# Minibinder variants against a Hyphomicrobiales phosphoribosyltransferase

A phenylalanine, the only aromatic residue of the site, lay among isoleucines, methionines and charged side chains on the target, nicotinate-nucleotide/dimethylbenzimidazole phosphoribosyltransferase from Hyphomicrobiales. The binder was a 67-residue minibinder. All structures and outcomes described here were computed, and none was confirmed by experiment.

Target sequence: MKKHLALAAVVLLAATGAQAQQSQQKIAVKNRDMIVAITSEQLEDKIVGKPEIFQRRNIAYAIGMTRSLHRACTILSAEDSARLERLERAYRTRKASNEIDAAMQAMVLGELDNGASDTAALLGRYDCAALERAKLTGPLLAFWNKYLPRLAG

Starting binder: MEKKLQEILAQIKAANTVEQFKALKKEAEDILKYNKNLTKKDKMIIHFLIWLSEQKIEEKKAELAAQ

Folding the sequences together gives this model.
């Protein structure tokens, strides 16, 4: 799972074609050790116009990131935290009725876990203020301000 | 079509060479390109299978390079 596209797509947002290059290798481990400047538009580009399964995968990564950030830094309002919890539960309990559905679900949940662990690794090295100054927290919140009501209600 | 896509998944799991993964990727790509009656779910699965084949290609290339 660390070999997957969350490596290239979300974490390393200098964020041009870098996702496509060494996207499968240890890029996730390297990206866990770096603070990554991002914009909400870069997160949006991972979902708009993409095949549905990759939309799910990339949103799952963002859910994991935000869960870890919120647990450590309290970045969400109580209302938005509840919405994110409902969205995560929906992602984790999605029914898989056959082997292909199960394989796709495993990829999606793996990306959710990667987002959480990559962000937890950053929090082991940088405090909440450092992640805000590095432009991780604000753009992630801007993304959720736009999309969380649509996705979670 | 779902049975066919399940067979491709099984073949991806059983394969162990870059050439096998490339052939399976191309098979999925050809279905996407030439089959005109794919459902939305079929297309989602096909995109997943193409991605999975690509992951297997890259994993195998990295394994061979590390030898």

That phenylalanine, target F54, belonged to a stretch running from P51 to R57, which formed the site together with a second stretch from N98 to M107. Binder helix 3 spanned both, while helix 1 met the target around N98, E99 and I100. Each variant was compared with the parent sequence, the best design up to that point.

## 1. L5->V

The replacement L5->V in helix 1 scored far below the parent sequence. Binder L5 had only grazed target I100, yet with valine the binder could not be placed reliably. So light a contact did not explain the loss, although valine's shorter, β-branched side chain may have suited the helix poorly.

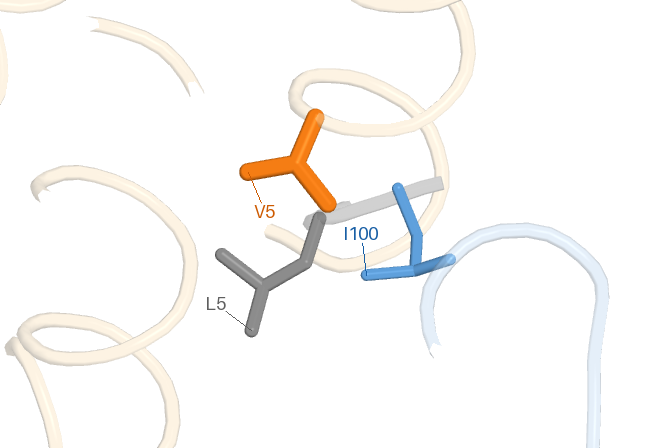
L5->V near target I100, with the old side chain in gray, the new one in orange and target residues in blue. Dashes in these pictures mark polar contacts in a single prediction; the discussion ignores those that don't recur across predictions.

## 2. Q6->E

Q6->E, also in helix 1, was predicted to destabilize the complex. Glutamate lay against target I100 as glutamine had. The losses came elsewhere: binder K41 gave up its salt bridge to target D101, and binder I45 no longer reached target M104.

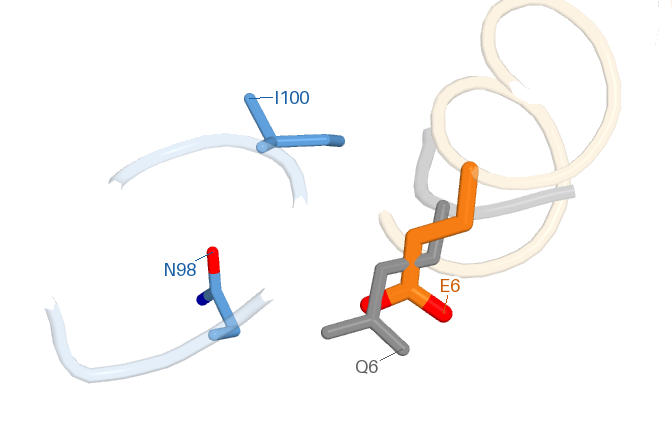
Q6->E with target N98 and I100.

## 3. L5->R, I45->F, E58->S, E59->T

A variant combining L5->R in helix 1 with I45->F, E58->S and E59->T in helix 3 scored far below the parent sequence. No dependable binding arrangement emerged. Binder I45 had rested on target I100 and M104 and L5 had skimmed I100, whereas neither glutamate had a consistent partner. Crowding at 45 or charge at 5 could have contributed, but neither was isolated.

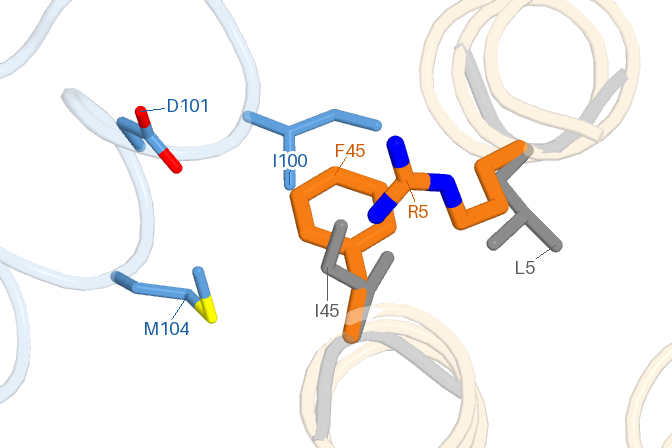
I45->F and L5->R, overlaid on the parent pose, with target I100, D101 and M104.

## 4. L5->R, E54->L, Q55->I, E58->F

Together, L5->R, E54->L, Q55->I and E58->F were predicted to destabilize the complex greatly. The binder's placement was again uncertain. The helix 3 replacements added hydrophobic groups at positions that had made no lasting target contact. Sharing L5->R with variant 3 made the arginine a suspect, without establishing it as the cause.

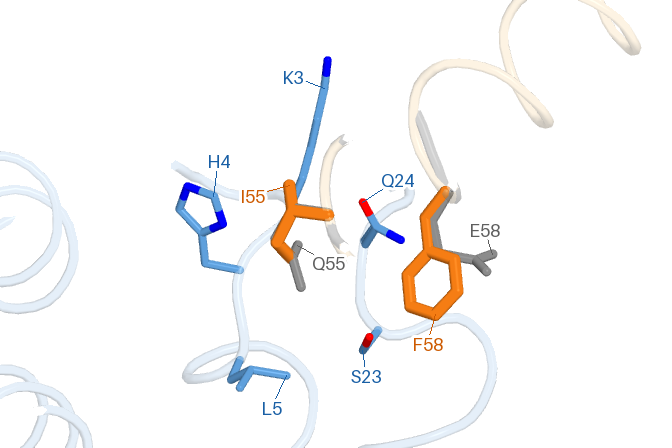
Q55->I and E58->F, overlaid on the parent pose, with target K3, H4, L5, S23 and Q24.

## 5. Q6->Y, I45->M, F48->R, Q55->F

With Q6->Y, I45->M, F48->R and Q55->F, the design scored below the parent sequence. It bound in a different pose. Binder F48 had covered target A103, M104 and M107, but arginine turned to I100 and formed a salt bridge with D101. Binder M45 kept only I100, Y6 added E99 to I100, and the newly engaged F55 met target I53, F54, R57, M104 and M107. These new contacts apparently did not make up for the original arrangement.

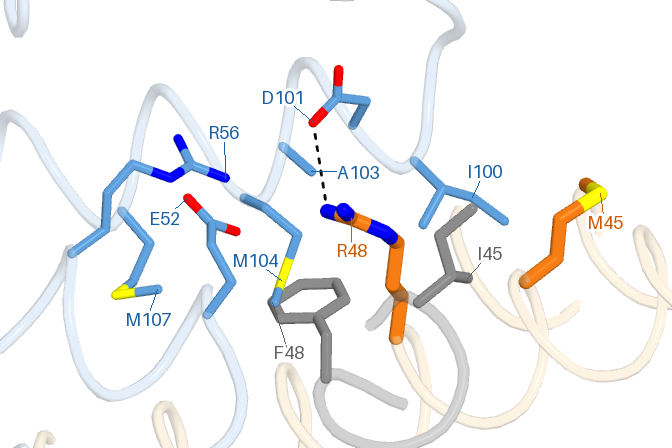
F48->R and I45->M with target E52, R56, I100, D101, A103, M104 and M107.

## 6. I45->T

On its own, I45->T in helix 3 was predicted to destabilize the complex. Isoleucine had bridged target I100 and M104, while threonine reached only I100. A smaller side chain bearing a hydroxyl probably covered this nonpolar surface less well.

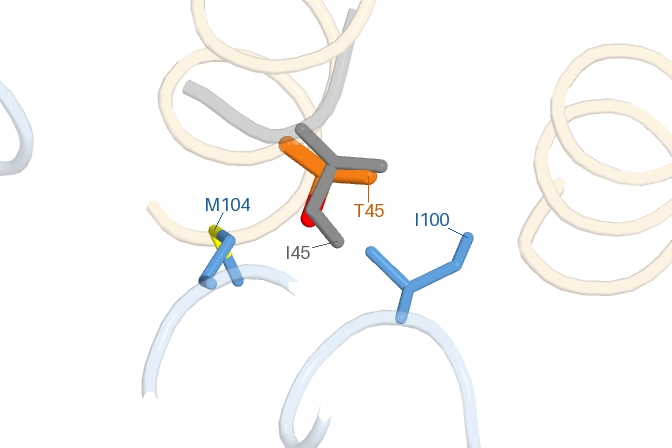
I45->T with target I100 and M104.

## 7. E59->I

E59->I, late in helix 3, scored below the parent sequence. Neither side chain engaged the target consistently, so the contacts offered no explanation.

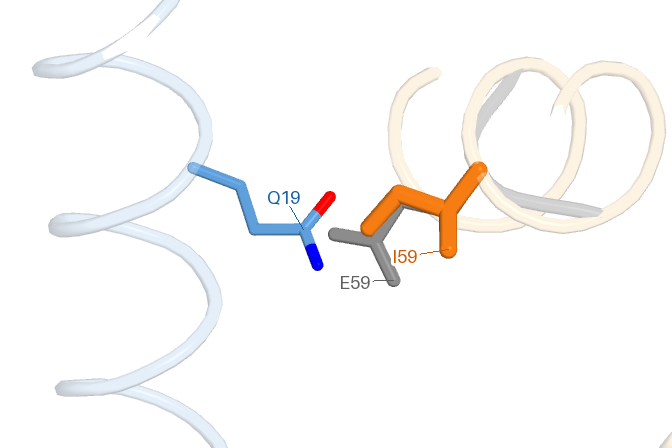
E59->I, with the parent overlaid on the variant's pose, near target Q19.

## 8. M44->N

M44->N in helix 3 was predicted to stabilize the complex greatly. Methionine had leaned on target I53 and M104. Asparagine sat against E52 and I53 and hydrogen-bonded to the backbone of both. Backbone groups near the start of a helix often lack partners, and a short, neutral amide plausibly supplied one. The gain came despite losing the salt bridge from binder K41 to target D101, and this variant became the parent sequence.

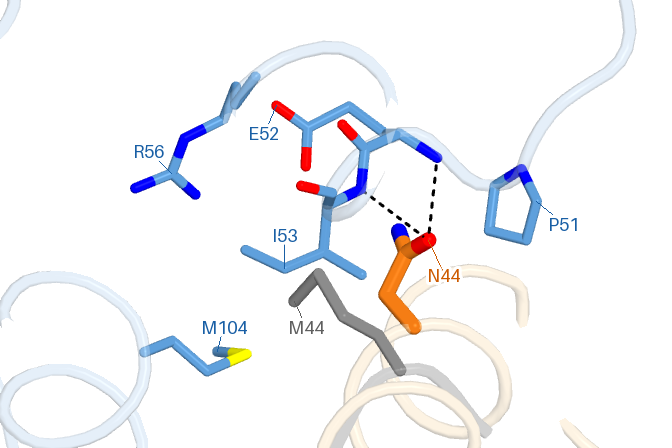
M44->N with target P51, E52, I53, R56 and M104.

## 9. Q6->E

Repeated with N44 in place, Q6->E scored about level with the parent sequence and was not kept. Both side chains touched target I100. The K41 salt bridge lost in variant 2 was already absent, which may be why the same replacement now made little difference.

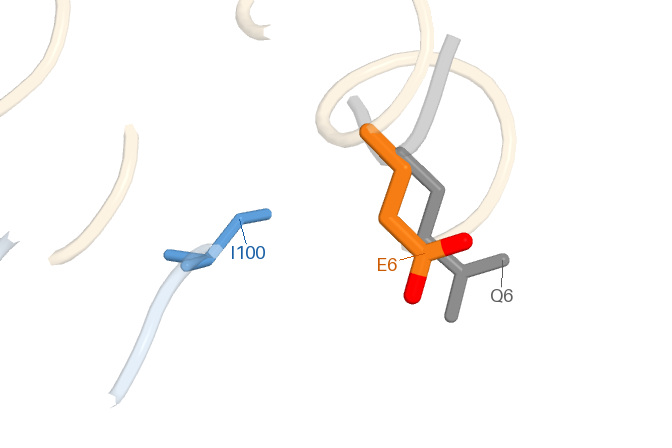
Q6->E beside target I100.

## 10. Q6->M, N44->Y, H47->G, W51->K

The combination of Q6->M, N44->Y, H47->G and W51->K scored far below the parent sequence. It yielded no trustworthy pose. Along with altering a contact to target I100, it removed the hydrogen-bonding amide at 44, the histidine ring that met target P51 and F54, and the tryptophan that met F54 and M107. Glycine may also have weakened helix 3, but the effects could not be separated.

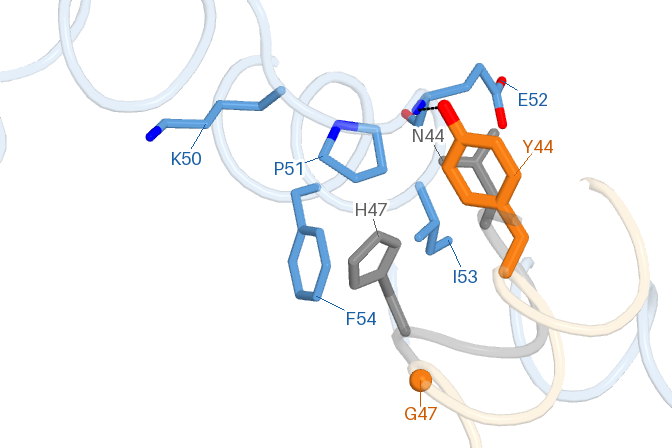
N44->Y and H47->G with target K50, P51, E52, I53 and F54.

## 11. F48->Q

F48->Q in helix 3 was predicted to destabilize the complex severely. The binder shifted, and glutamine met target I53, I100 and M104, leaving A103 and M107. Binder Q6 and I45 lost their packing, although L49 gained target I100 and W51 gained I53 and R57. The phenyl ring had probably anchored the helix on this hydrophobic patch in a way a flexible amide could not.

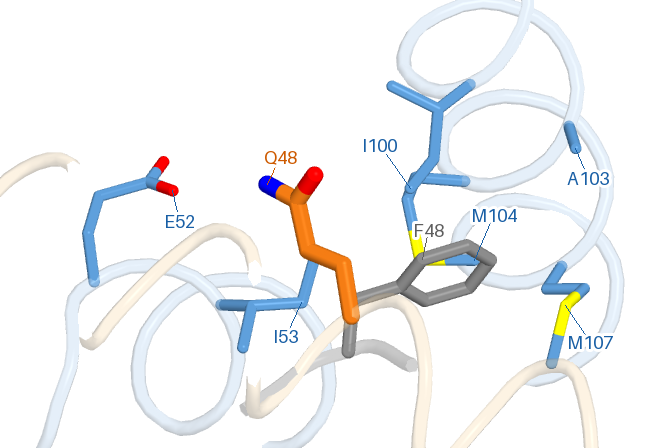
F48->Q with target E52, I53, I100, A103, M104 and M107.

## 12. F48->H

The variant carrying F48->H scored far below the parent sequence. It had no convincing placement on the target. Histidine retained a ring, but a smaller and more polar one, suggesting that target A103, M104 and M107 called for hydrophobic bulk more than aromaticity alone.

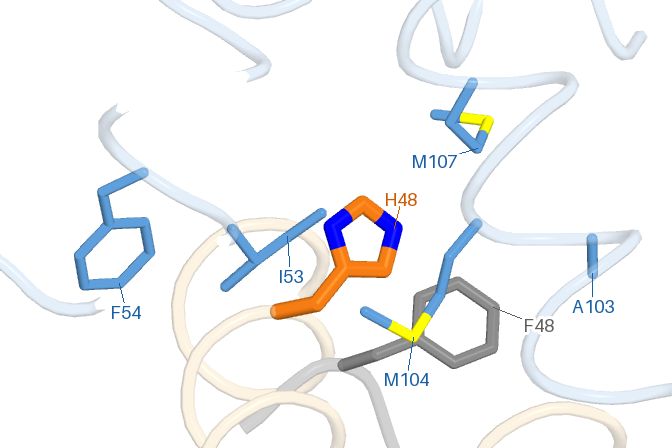
F48->H with target I53, F54, A103, M104 and M107.

## 13. N44->E

N44->E was predicted to destabilize the complex. The pose moved, the backbone hydrogen bonds disappeared, and glutamate lay against target E52, bringing negative charges together. Unlike an amide, a carboxylate cannot donate hydrogen bonds, and its extra length and repulsion probably hurt as well. The salt bridge between binder K41 and target D101 returned but did not compensate.

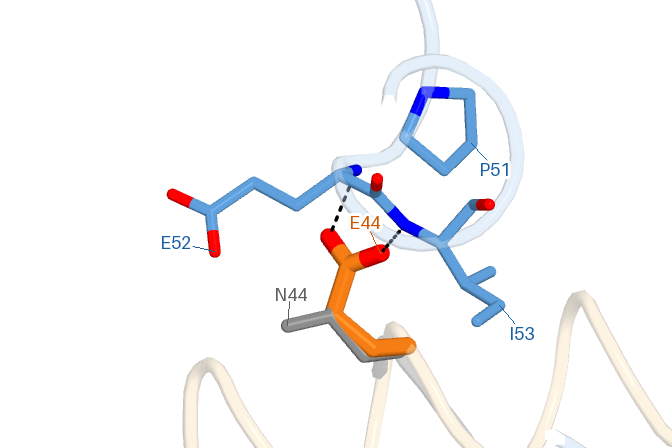
N44->E with target P51, E52 and I53.

## 14. L9->Q

In helix 1, L9->Q scored below the parent sequence. Leucine had contacted target E99 and I100, and glutamine retained only I100. A polar tip was probably a poorer match for the nonpolar parts of these side chains.

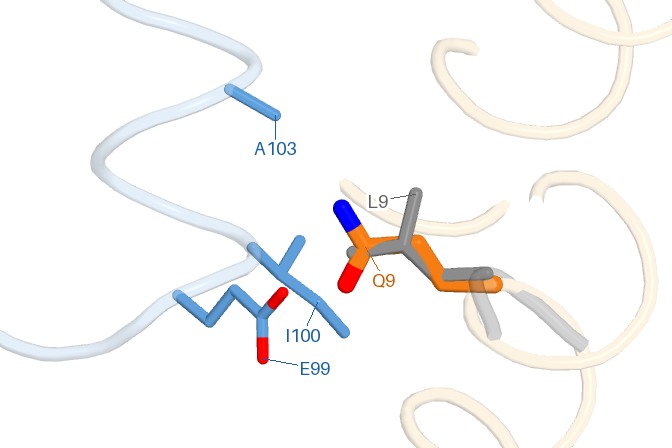
L9->Q with target E99, I100 and A103.

## 15. L9->F

L9->F was predicted to stabilize the complex. Phenylalanine kept target E99 and I100 and extended to A103, while a shift in pose brought binder F48 onto I100 as well. Alanine's small side chain likely left room that the larger ring could fill. The replacement was carried forward alongside N44.

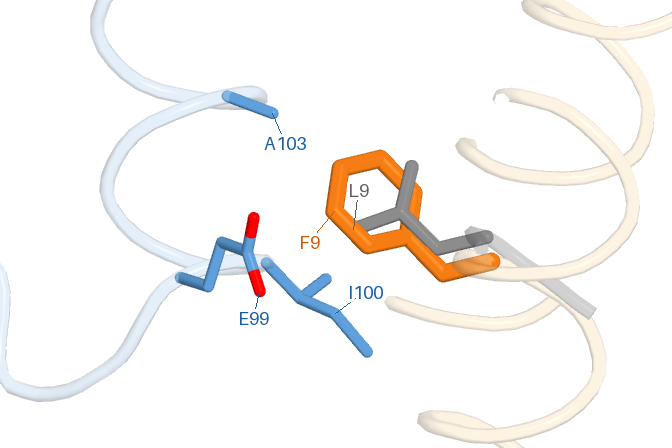
L9->F with target E99, I100 and A103.

## 16. L5->M

L5->M left the predicted stability essentially unchanged and was not adopted. Methionine, like leucine, only brushed target I100, though the pose moved and binder N44 lost its hydrogen bond to target E52. Given the valine result, position 5 seemed to tolerate a longer nonpolar side chain better than a short, branched one.

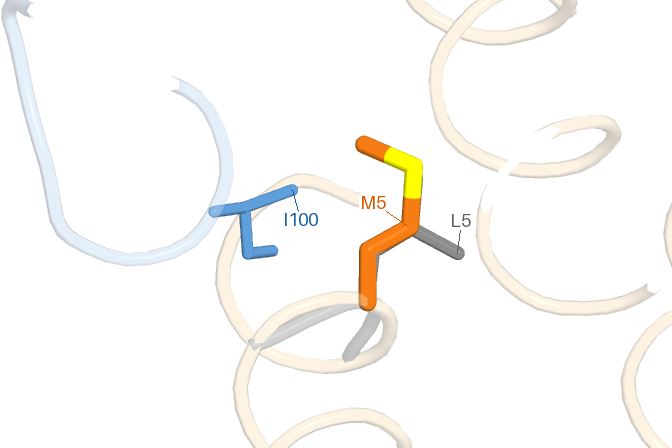
L5->M, with the parent overlaid on the variant's pose, near target I100.

## 17. E2->F, N35->D, H47->Y, W51->L

A variant with E2->F, N35->D, H47->Y and W51->L scored above the parent sequence. Binder E2, initially hydrogen-bonded to target N98, had by now almost left it, and F2 settled on I100 instead. Y47 kept histidine's contacts with target P51 and F54, while L51 added I53 and R57 to tryptophan's F54 and M107. Loop position 35 stayed away from the interface.

As the pose adjusted, binder L52 gained target M107 and Q6 left I100. Broader nonpolar packing may explain the gain, but no single replacement could be credited. All four were kept.

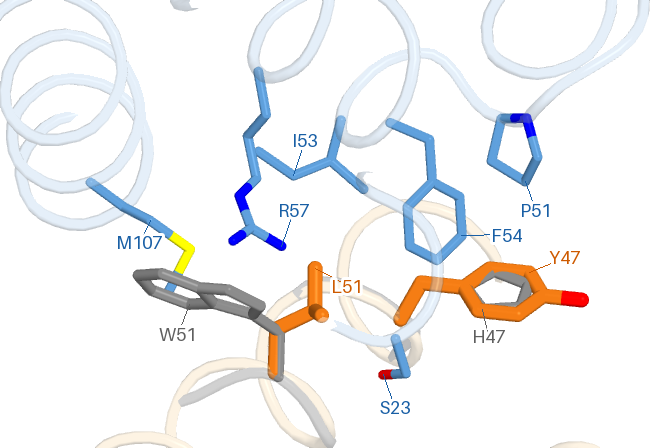
W51->L and H47->Y, with the parent overlaid on the variant's pose, near target S23, P51, I53, F54, R57 and M107.

## The resulting design and the target's preferences

Variant 17 was the best overall, carrying E2->F, L9->F, N35->D, M44->N, H47->Y and W51->L. It scored far above the starting binder, with a confidently predicted interface.

Final binder: MFKKLQEIFAQIKAANTVEQFKALKKEAEDILKYDKNLTKKDKNIIYFLILLSEQKIEEKKAELAAQ

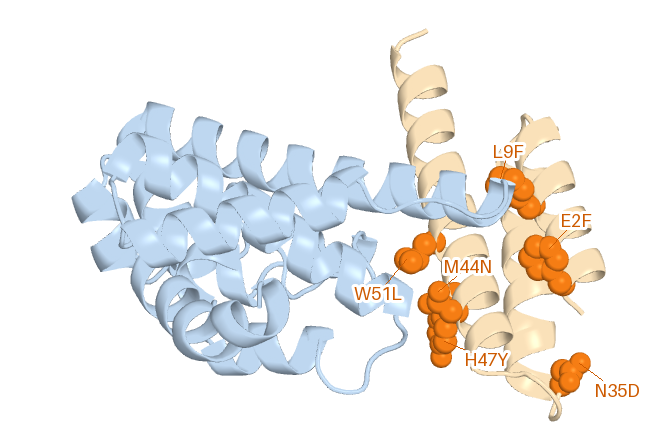
The final complex, with the target in pale blue, the binder in pale orange and side chains that differ from the start as orange spheres.

The predictions favored a hydrophobic core with a well-placed polar residue beside it. Binder F48 covered target I100, A103, M104 and M107, supported by a nonpolar I45 over I100 and M104 and a large ring at 9 over E99, I100 and A103. At 44 they favored asparagine, a short, neutral amide that hydrogen-bonded to the backbone of target E52 and I53.

Binder F2 on target I100, Y47 on P51 and F54, and L51 on I53, F54, R57 and M107 were supported only as a group. Binder L52 on target M107 and the salt bridge from binder K13 to target E99 completed the interface but were never varied.

The predictions argued against polar side chains at binder positions 9, 45 and 48, and against a negative charge at 44 beside target E52. They also disfavored valine at 5 and isoleucine at 59, so having little contact with the target did not make a position safe to change.